# Reading a nanobody interface one substitution at a time

The target is a DUF4867 domain-containing protein from Bacillota, and the binder is a nanobody of 114 residues. Both are numbered sequentially along the chains shown, so the nanobody numbers follow no antibody scheme.

Target sequence: MTITKENELKVRDLISPKGSRLAELNKLNPGLNIKDVRENSFIKYGRLIENYDLSVISNYLKEKTEIPERGNTYQPDLAALAGSQIKKDLENDFYGEMPIEIGYCNGKNQHLGALEYHKGAEINIAVTDLILLLGKVQDIENGKYNSENVEAFYLKKGTIVEIYGTTLHFAPCKVEKAGFKCAVILPDQTNLALEKSKNDDFLFAKNKWLLAHPENKRMIEKGAKAAIYGPNIKIEI

Starting nanobody: QVQLVESGGGLVQAGGSLRLSCAASGSTFPILVMGWYRQAPGKQRELVAAINDDGKTIYADSVKGRFTLSRDNAKNTVYLQMNSLKPEDTAVYYCNVPGTGRYWGQGTQVTVSS

In silico complex, binder last:
């Protein structure tokens, strides 16, 4: 008897059942093949974090931060959490005694727009449901990235993920009209302005390498390399 | 790391009932899908039932109407209520977390005497 392929297909129907939000999003976005982040396909990009209680962070975002009326707000280092025990715990254990910053990205983004990576892992906490559009640095060829290589992952609120340093990502996409809230944990000083000349065309800020889609005129005007080709993916909700 | 602990197996007369439990430890986040498989002596392991984080279930045809799978997301625990048991239900029952990993529990023996 072959391995139970029929049973695996039946179990897959539980992952994206009829009437679920994920199934509805895939009907609205044919061809994206949006997956739940808990599926095995995410392992290329990161992993679920399941052994830390990060509720202090998610509660702060829920109660003390706003979703802007348009675009996104990014705050890299929340003063309110700088002395917290959870920051010390993450620094001392998860980040191997390296300094970190705890911040957030809240917004109403629906587009790919750009892709970035960091030297060091990023932690994301979905305070609301959201989509991450993810790629791999390994898929950059001749200084260009094909947006058709992007994979989309649905995160239910409460999900905590590590995004590997080789994972291309940008702002989350909303899955509801109200927008999204996402905690962002990174090595300390990430995104600060560069002070020295550079040779790497993608190096955009401290610990930030950035590729822009040509339609992202604002980031290109700020010095981002226009290096993504293919569609500027839009998540219809 | 997620670890699975099965319990509730045993010996029962045909027509009787048993309730199996599987607790998933090491996760504070609801597991997407949890399932039960069984393996009788000399047979391949087969799906019995699976349940997602919203409580939607699937069942093997051989157990529909007799077995009920439920879950408690706060405890990351699933319960398999097995009613109207038959000798052919005799097997080692395994808890599994399909979709997020390939972890298997150690199994719990269910024996149904005629």

Nothing here is measured: the structures are modelled, and each substitution's effect is inferred from how favorably a structure prediction model judges the interface.

In the starting pose, CDR1 lies along the target's R38, E50 and the G158–T159 strand. F29 packs there, P30 hydrogen-bonds to R38 through its backbone, and S27 hydrogen-bonds to E50. CDR2 sits over the end of a target helix, where N52 and I58 meet L14, while D53 and D54 form salt bridges with K156. P98 in CDR3 packs against V11. This design is the first reference.

## F29Q + K56F

F29, in CDR1, packs on the target's R38, G158 and T159. K56, in CDR2, rests its chain against L14 and P17. One substitution swaps an aromatic ring for a polar amide; the other swaps a charge for a ring.

The pair is predicted to improve binding, and this variant becomes the reference. The Q29 side chain now hydrogen-bonds to the backbone of I49 and I160, and its own backbone bonds to E50. F56 packs on P17 and S20. An amide probably suits exposed strand backbone better than a ring does, though the two changes cannot be separated.

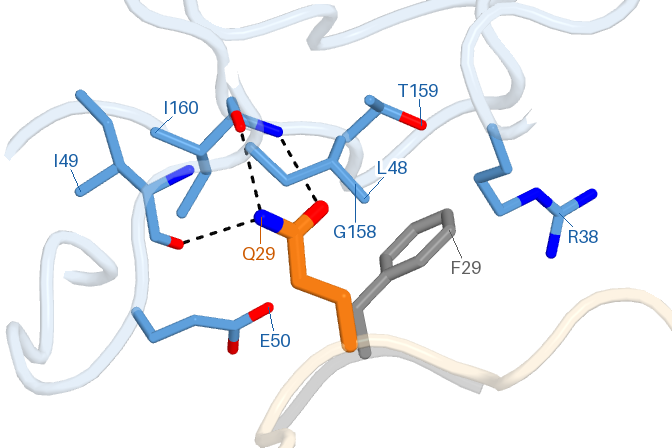
F29Q in the binder, old side chain gray and new one orange, with target residues R38, L48, I49, E50, G158, T159 and I160 in blue. Only one of the repeated predictions is pictured each time, with dashes for its possible hydrogen bonds; a bond that most other predictions lack is treated as absent in the text.

## Q29D + F56K + I58V

Q29 holds the backbone of I49 and I160, and F56 covers P17 and S20. I58, also in CDR2, packs on the target's K10, V11 and L14. This variant makes residue 29 acidic, returns lysine to 56 and trims I58 by one carbon.

It is predicted to impair binding severely, and the reference stays. The model no longer places the binder with confidence, so there are no new contacts to interpret. A negative charge at 29, near the target's E50, may contribute, but three changes are entangled.

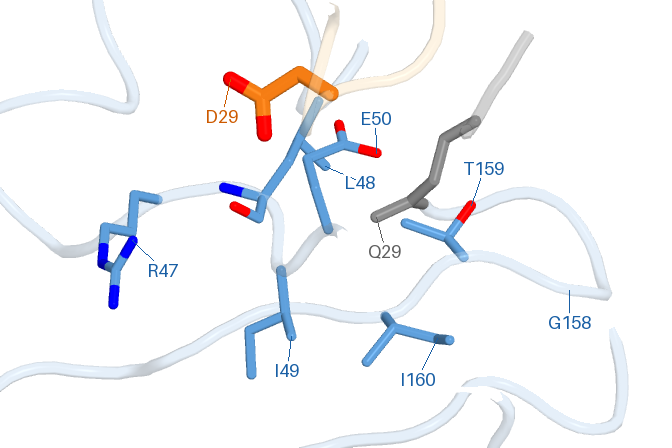
Q29D, laid onto the earlier design's pose, with target residues R47, L48, I49, E50, G158, T159 and I160.

## I58L + R102I

I58 keeps its place against K10, V11 and L14. R102, in CDR3, forms a salt bridge with the target's E8. Here one greasy side chain replaces another of equal size, and a charged one becomes greasy.

Predicted binding is essentially unchanged, so the reference stays. L58 touches the same three residues, while I102 finds no lasting partner and T100 loses its hydrogen bond to N40. The likeliest reading is that leucine fills the site much as isoleucine does and that the E8 salt bridge adds little.

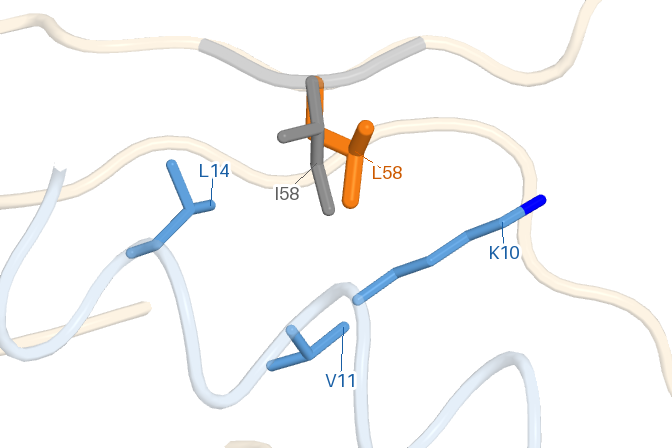
I58L, with target residues K10, V11 and L14.

## I51P + D54Y

I51, in CDR2, makes only slight contact with the target's L14. Its neighbor D54 forms a salt bridge with K156. The variant puts a rigid proline at 51 and a bulky aromatic at 54.

This is predicted to diminish binding drastically, and the reference stays. The binder loses its confident placement. Tyrosine cannot replace aspartate's charge opposite K156, and proline may disturb the loop; the result doesn't say which matters more.

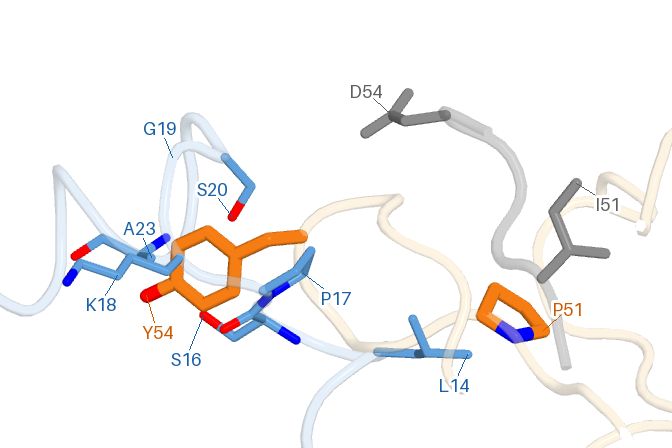
D54Y and I51P, laid onto the earlier design's pose, with target residues L14, S16, P17, K18, G19, S20 and A23.

## S27N + R102K

S27, at the start of CDR1, hydrogen-bonds to the target's E50, and R102 pairs with E8. Both replacements are conservative: one polar residue for another, and one positive charge for another.

The variant is predicted to impair binding, and the reference stays. Neither N27 nor K102 keeps a steady contact. T28 loses its hydrogen bonds to E50, though it now packs on Y52, and Q29 trades L48 for T159. The weaker hold on E50 may explain the decline.

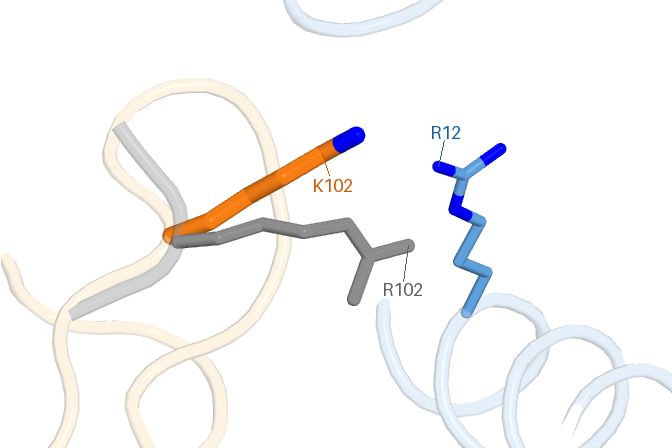
R102K, with the old binder laid onto the new pose and target residue R12.

## Q29D + D54L + I58V

Three familiar positions change together: Q29 on the I49 and I160 backbone, D54 in its salt bridge with K156, and I58 against K10, V11 and L14. Residue 29 gains a charge, 54 loses one, and 58 shrinks.

Predicted binding falls sharply, and the reference stays. Again no trustworthy placement emerges. Leucine at 54 cannot offer K156 a negative charge, which probably hurts, but the share owed to each substitution is unknown.

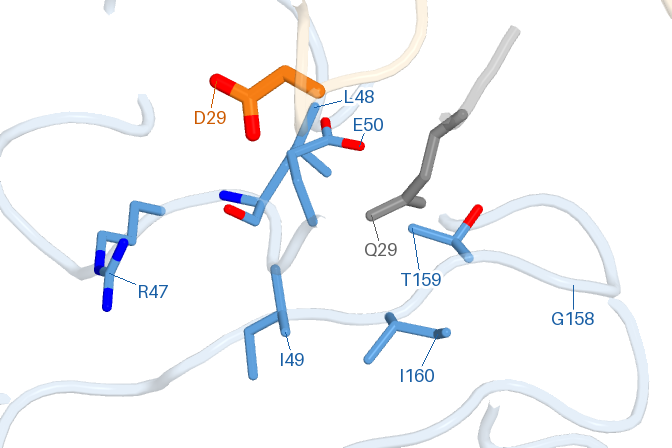
Q29D, laid onto the earlier design's pose, with target residues R47, L48, I49, E50, G158, T159 and I160.

## P30A + D53G

P30, in CDR1, hydrogen-bonds to the target's R38 through its backbone. D53, in CDR2, forms salt bridges with R38 and K156. Both residues are cut down, to alanine and glycine.

The variant is predicted to impair binding severely, and the reference stays, with no confident pose to examine. Removing D53's charge from between two positive target residues is a plausible cause, but P30A could share the blame.

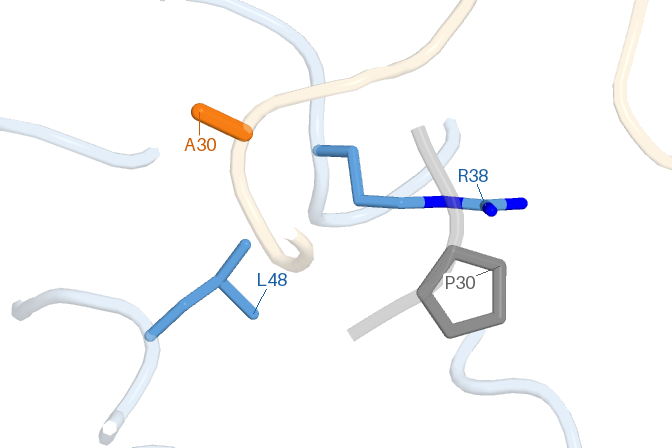
P30A, laid onto the earlier design's pose, with target residues R38 and L48.

## T28I

T28, in CDR1, hydrogen-bonds to the target's E50 through both backbone and side chain. Isoleucine has a similar shape but no hydroxyl.

Alone, this substitution is predicted to diminish binding, and the reference stays. I28 packs on E50 and Y52 without the hydrogen bonds, and Q29 loses its contacts with L48 and E50. A greasy side chain is probably a poor partner for a carboxylate.

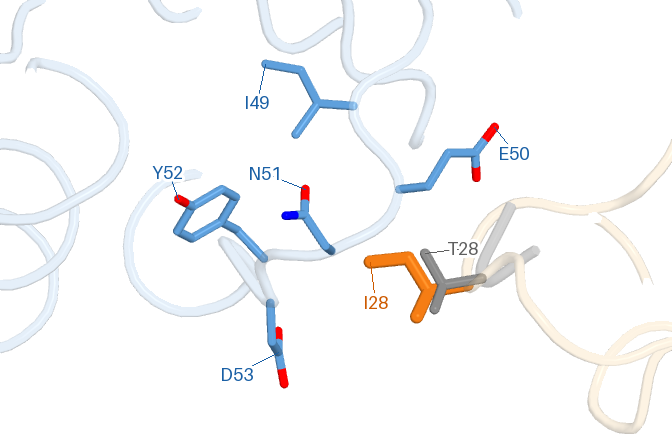
T28I, with target residues I49, E50, N51, Y52 and D53.

## P30L

P30 offers its backbone to R38. Leucine is larger and more flexible.

This single change is also predicted to impair binding, and the reference stays. L30 packs on L48, but the bond to R38 disappears, along with T28's bonds to E50 and one of Q29's backbone bonds. Proline's rigidity may help CDR1 hold its shape.

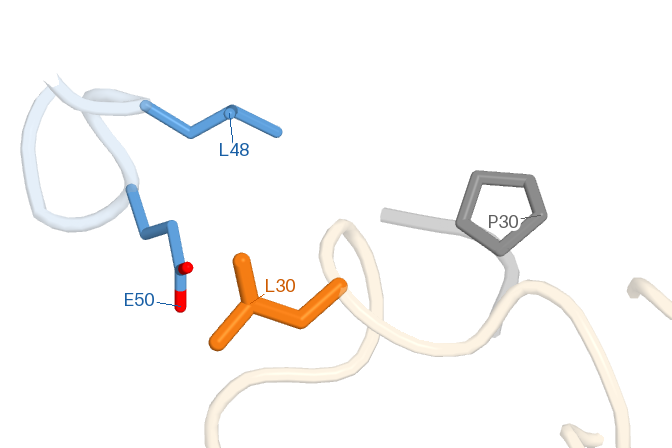
P30L, with the old binder laid onto the new pose and target residues L48 and E50.

## L32I + G99S + R102K

L32, in CDR1, packs on the target's I15, D36 and R38. G99, in CDR3, lies lightly against N40, and R102 pairs with E8. All three replacements are modest.

Together they are predicted to boost binding, and this variant becomes the reference. I32 keeps only R38, while S99 and K102 hold nothing steadily. P30 gains G158 and T159, and T28 gains Y52, yet S27 and T28 lose their bonds to E50. These mixed contacts don't explain the gain, and no single substitution can claim it.

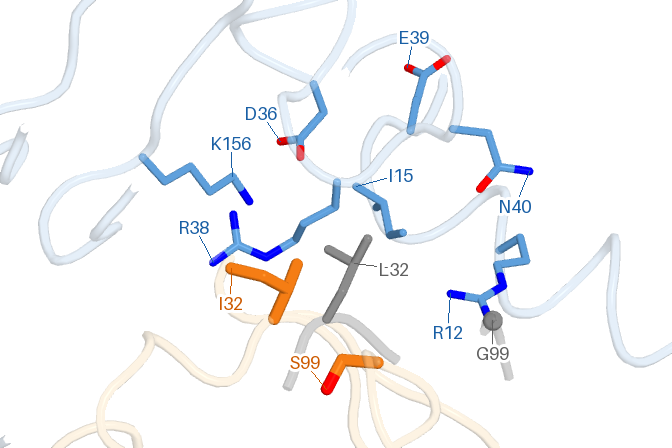
L32I and G99S, with target residues R12, I15, D36, R38, E39, N40 and K156.

## D53Y

D53 now packs on K156 and forms a salt bridge with it. Tyrosine adds a ring and removes the charge.

The substitution is predicted to diminish binding, and the reference stays. Y53 still packs on K156, and I32 reaches it too, but the salt bridge is gone. Contact alone seems not to replace opposite charge.

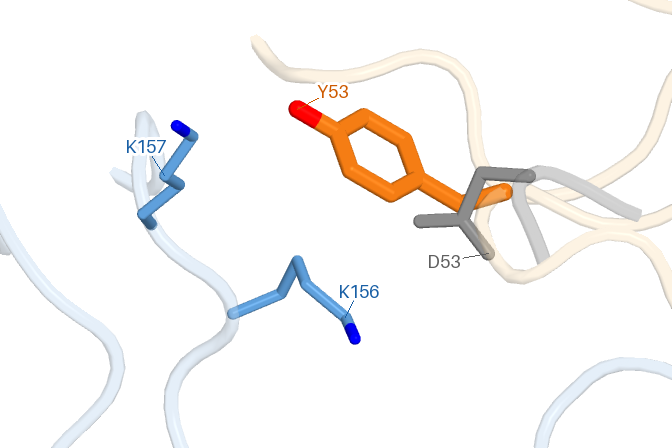
D53Y, with target residues K156 and K157.

## P30W + I32Q + I58F

P30 packs on G158 and T159, I32 on R38, and I58 on K10, V11 and L14. The variant brings in two large rings and a polar amide.

It is predicted to impair binding greatly, and the reference stays. W30 only grazes R38, L48 and E50; Q32 meets D36 and R38; F58 keeps K10 alone. S27 and Q29 regain bonds to E50, but that is not enough. The rings may be too large for their sites, although I32Q may also contribute.

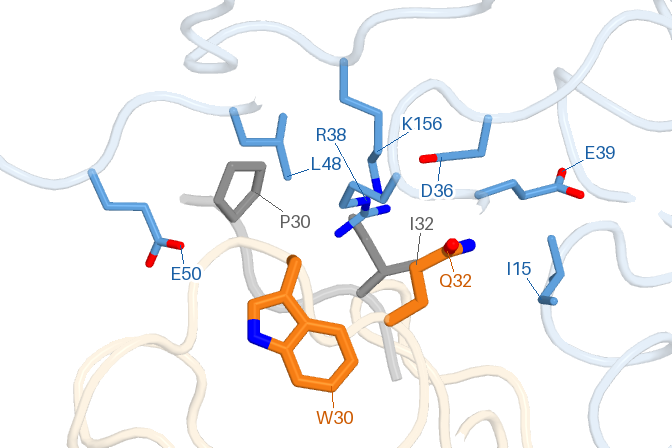
I32Q and P30W, with target residues I15, D36, R38, E39, L48, E50 and K156.

## N52R + I58W

N52, in CDR2, packs on L14 and hydrogen-bonds to its backbone through the side chain. I58 sits nearby on K10, V11 and L14. Both residues become much larger.

Predicted binding drops steeply, and the reference stays. The binder has no confident position. Crowding around L14 is a reasonable suspicion, with the two changes unresolved.

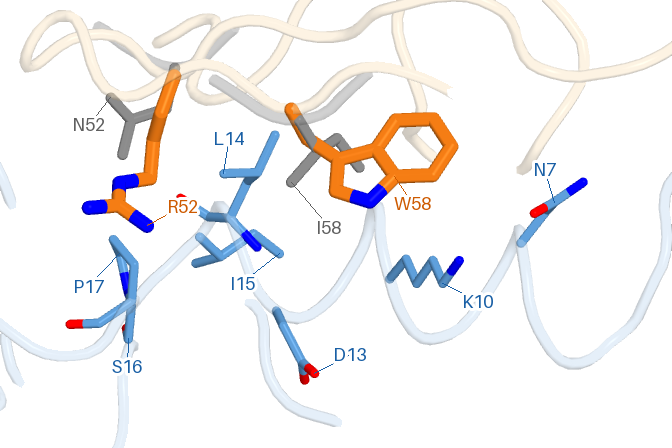
I58W and N52R, laid onto the earlier design's pose, with target residues N7, K10, D13, L14, I15, S16 and P17.

## D54E

D54 forms a salt bridge with K156. Glutamate keeps the charge and adds one carbon of reach.

This lone substitution is predicted to improve binding, and it becomes the reference. E54 retains K156, packs on S20 and hydrogen-bonds to the backbone of R21. The longer side chain probably allows these additional contacts.

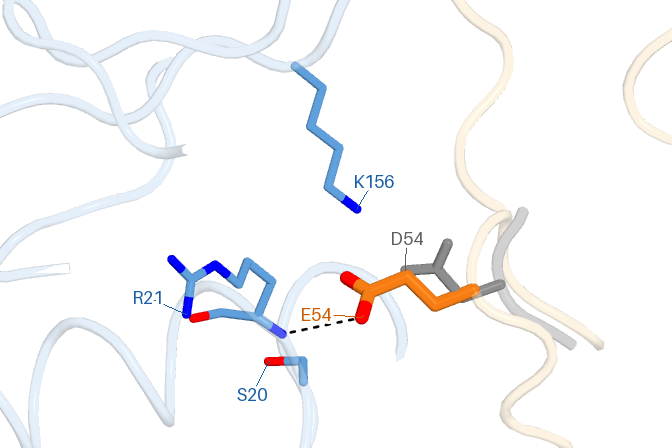
D54E, with target residues S20, R21 and K156.

## Q29W + I51Y + I58V

Q29 bonds to the backbone of I49 and I160, I51 lies lightly against L14, and I58 packs on K10, V11 and L14. Two positions receive large rings, and the third is trimmed.

The variant is predicted to diminish binding drastically, so the reference stays. Placement is lost once more. Tryptophan cannot reproduce glutamine's pair of backbone bonds, a likely but unisolated cause.

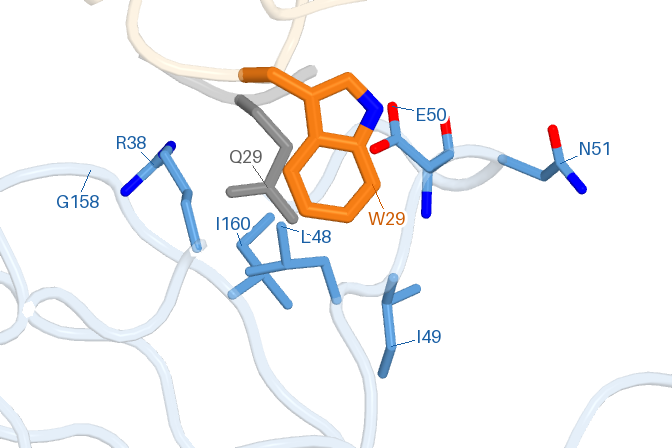
Q29W, laid onto the earlier design's pose, with target residues R38, L48, I49, E50, N51, G158 and I160.

## The best design

The overall best is the D54E variant, which carries F29Q, L32I, D54E, K56F, G99S and R102K relative to the start. Its predicted binding is far better than the starting design's, though confidence in the modelled interface is only moderate.

Final nanobody: QVQLVESGGGLVQAGGSLRLSCAASGSTQPIIVMGWYRQAPGKQRELVAAINDEGFTIYADSVKGRFTLSRDNAKNTVYLQMNSLKPEDTAVYYCNVPSTGKYWGQGTQVTVSS

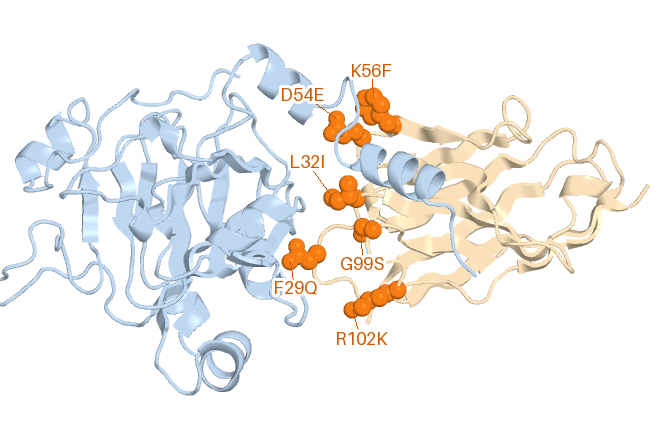
The whole final complex, with the target pale blue, the binder pale orange and the side chains that differ from the start as orange spheres.

## What this target wants from a binder

The predictions favor acidic side chains facing K156. At 54, glutamate beats aspartate in a clean comparison; at 53, aspartate beats tyrosine. Avoid giving up either charge.

Along the I49 and I160 backbone, they favor a side chain that can hydrogen-bond, as Q29 does. Aspartate and tryptophan there appear only in failing combinations, so they are suspects rather than proven faults.

Over K10, V11 and L14, position 58 wants a mid-sized greasy residue. Isoleucine serves well and leucine seems tolerated; valine, phenylalanine and tryptophan occur only in combinations that do badly. Nearby, N52 is worth keeping for its bond to L14, and F56 for its packing on P17, G19 and S20, though neither has been tested alone.

In CDR1, keep T28 and P30: isoleucine at 28 and leucine at 30 each weaken predicted binding alone. Position 102 remains unsettled, since lysine appears in both a better and a worse variant, and its salt bridge with E8 looks dispensable.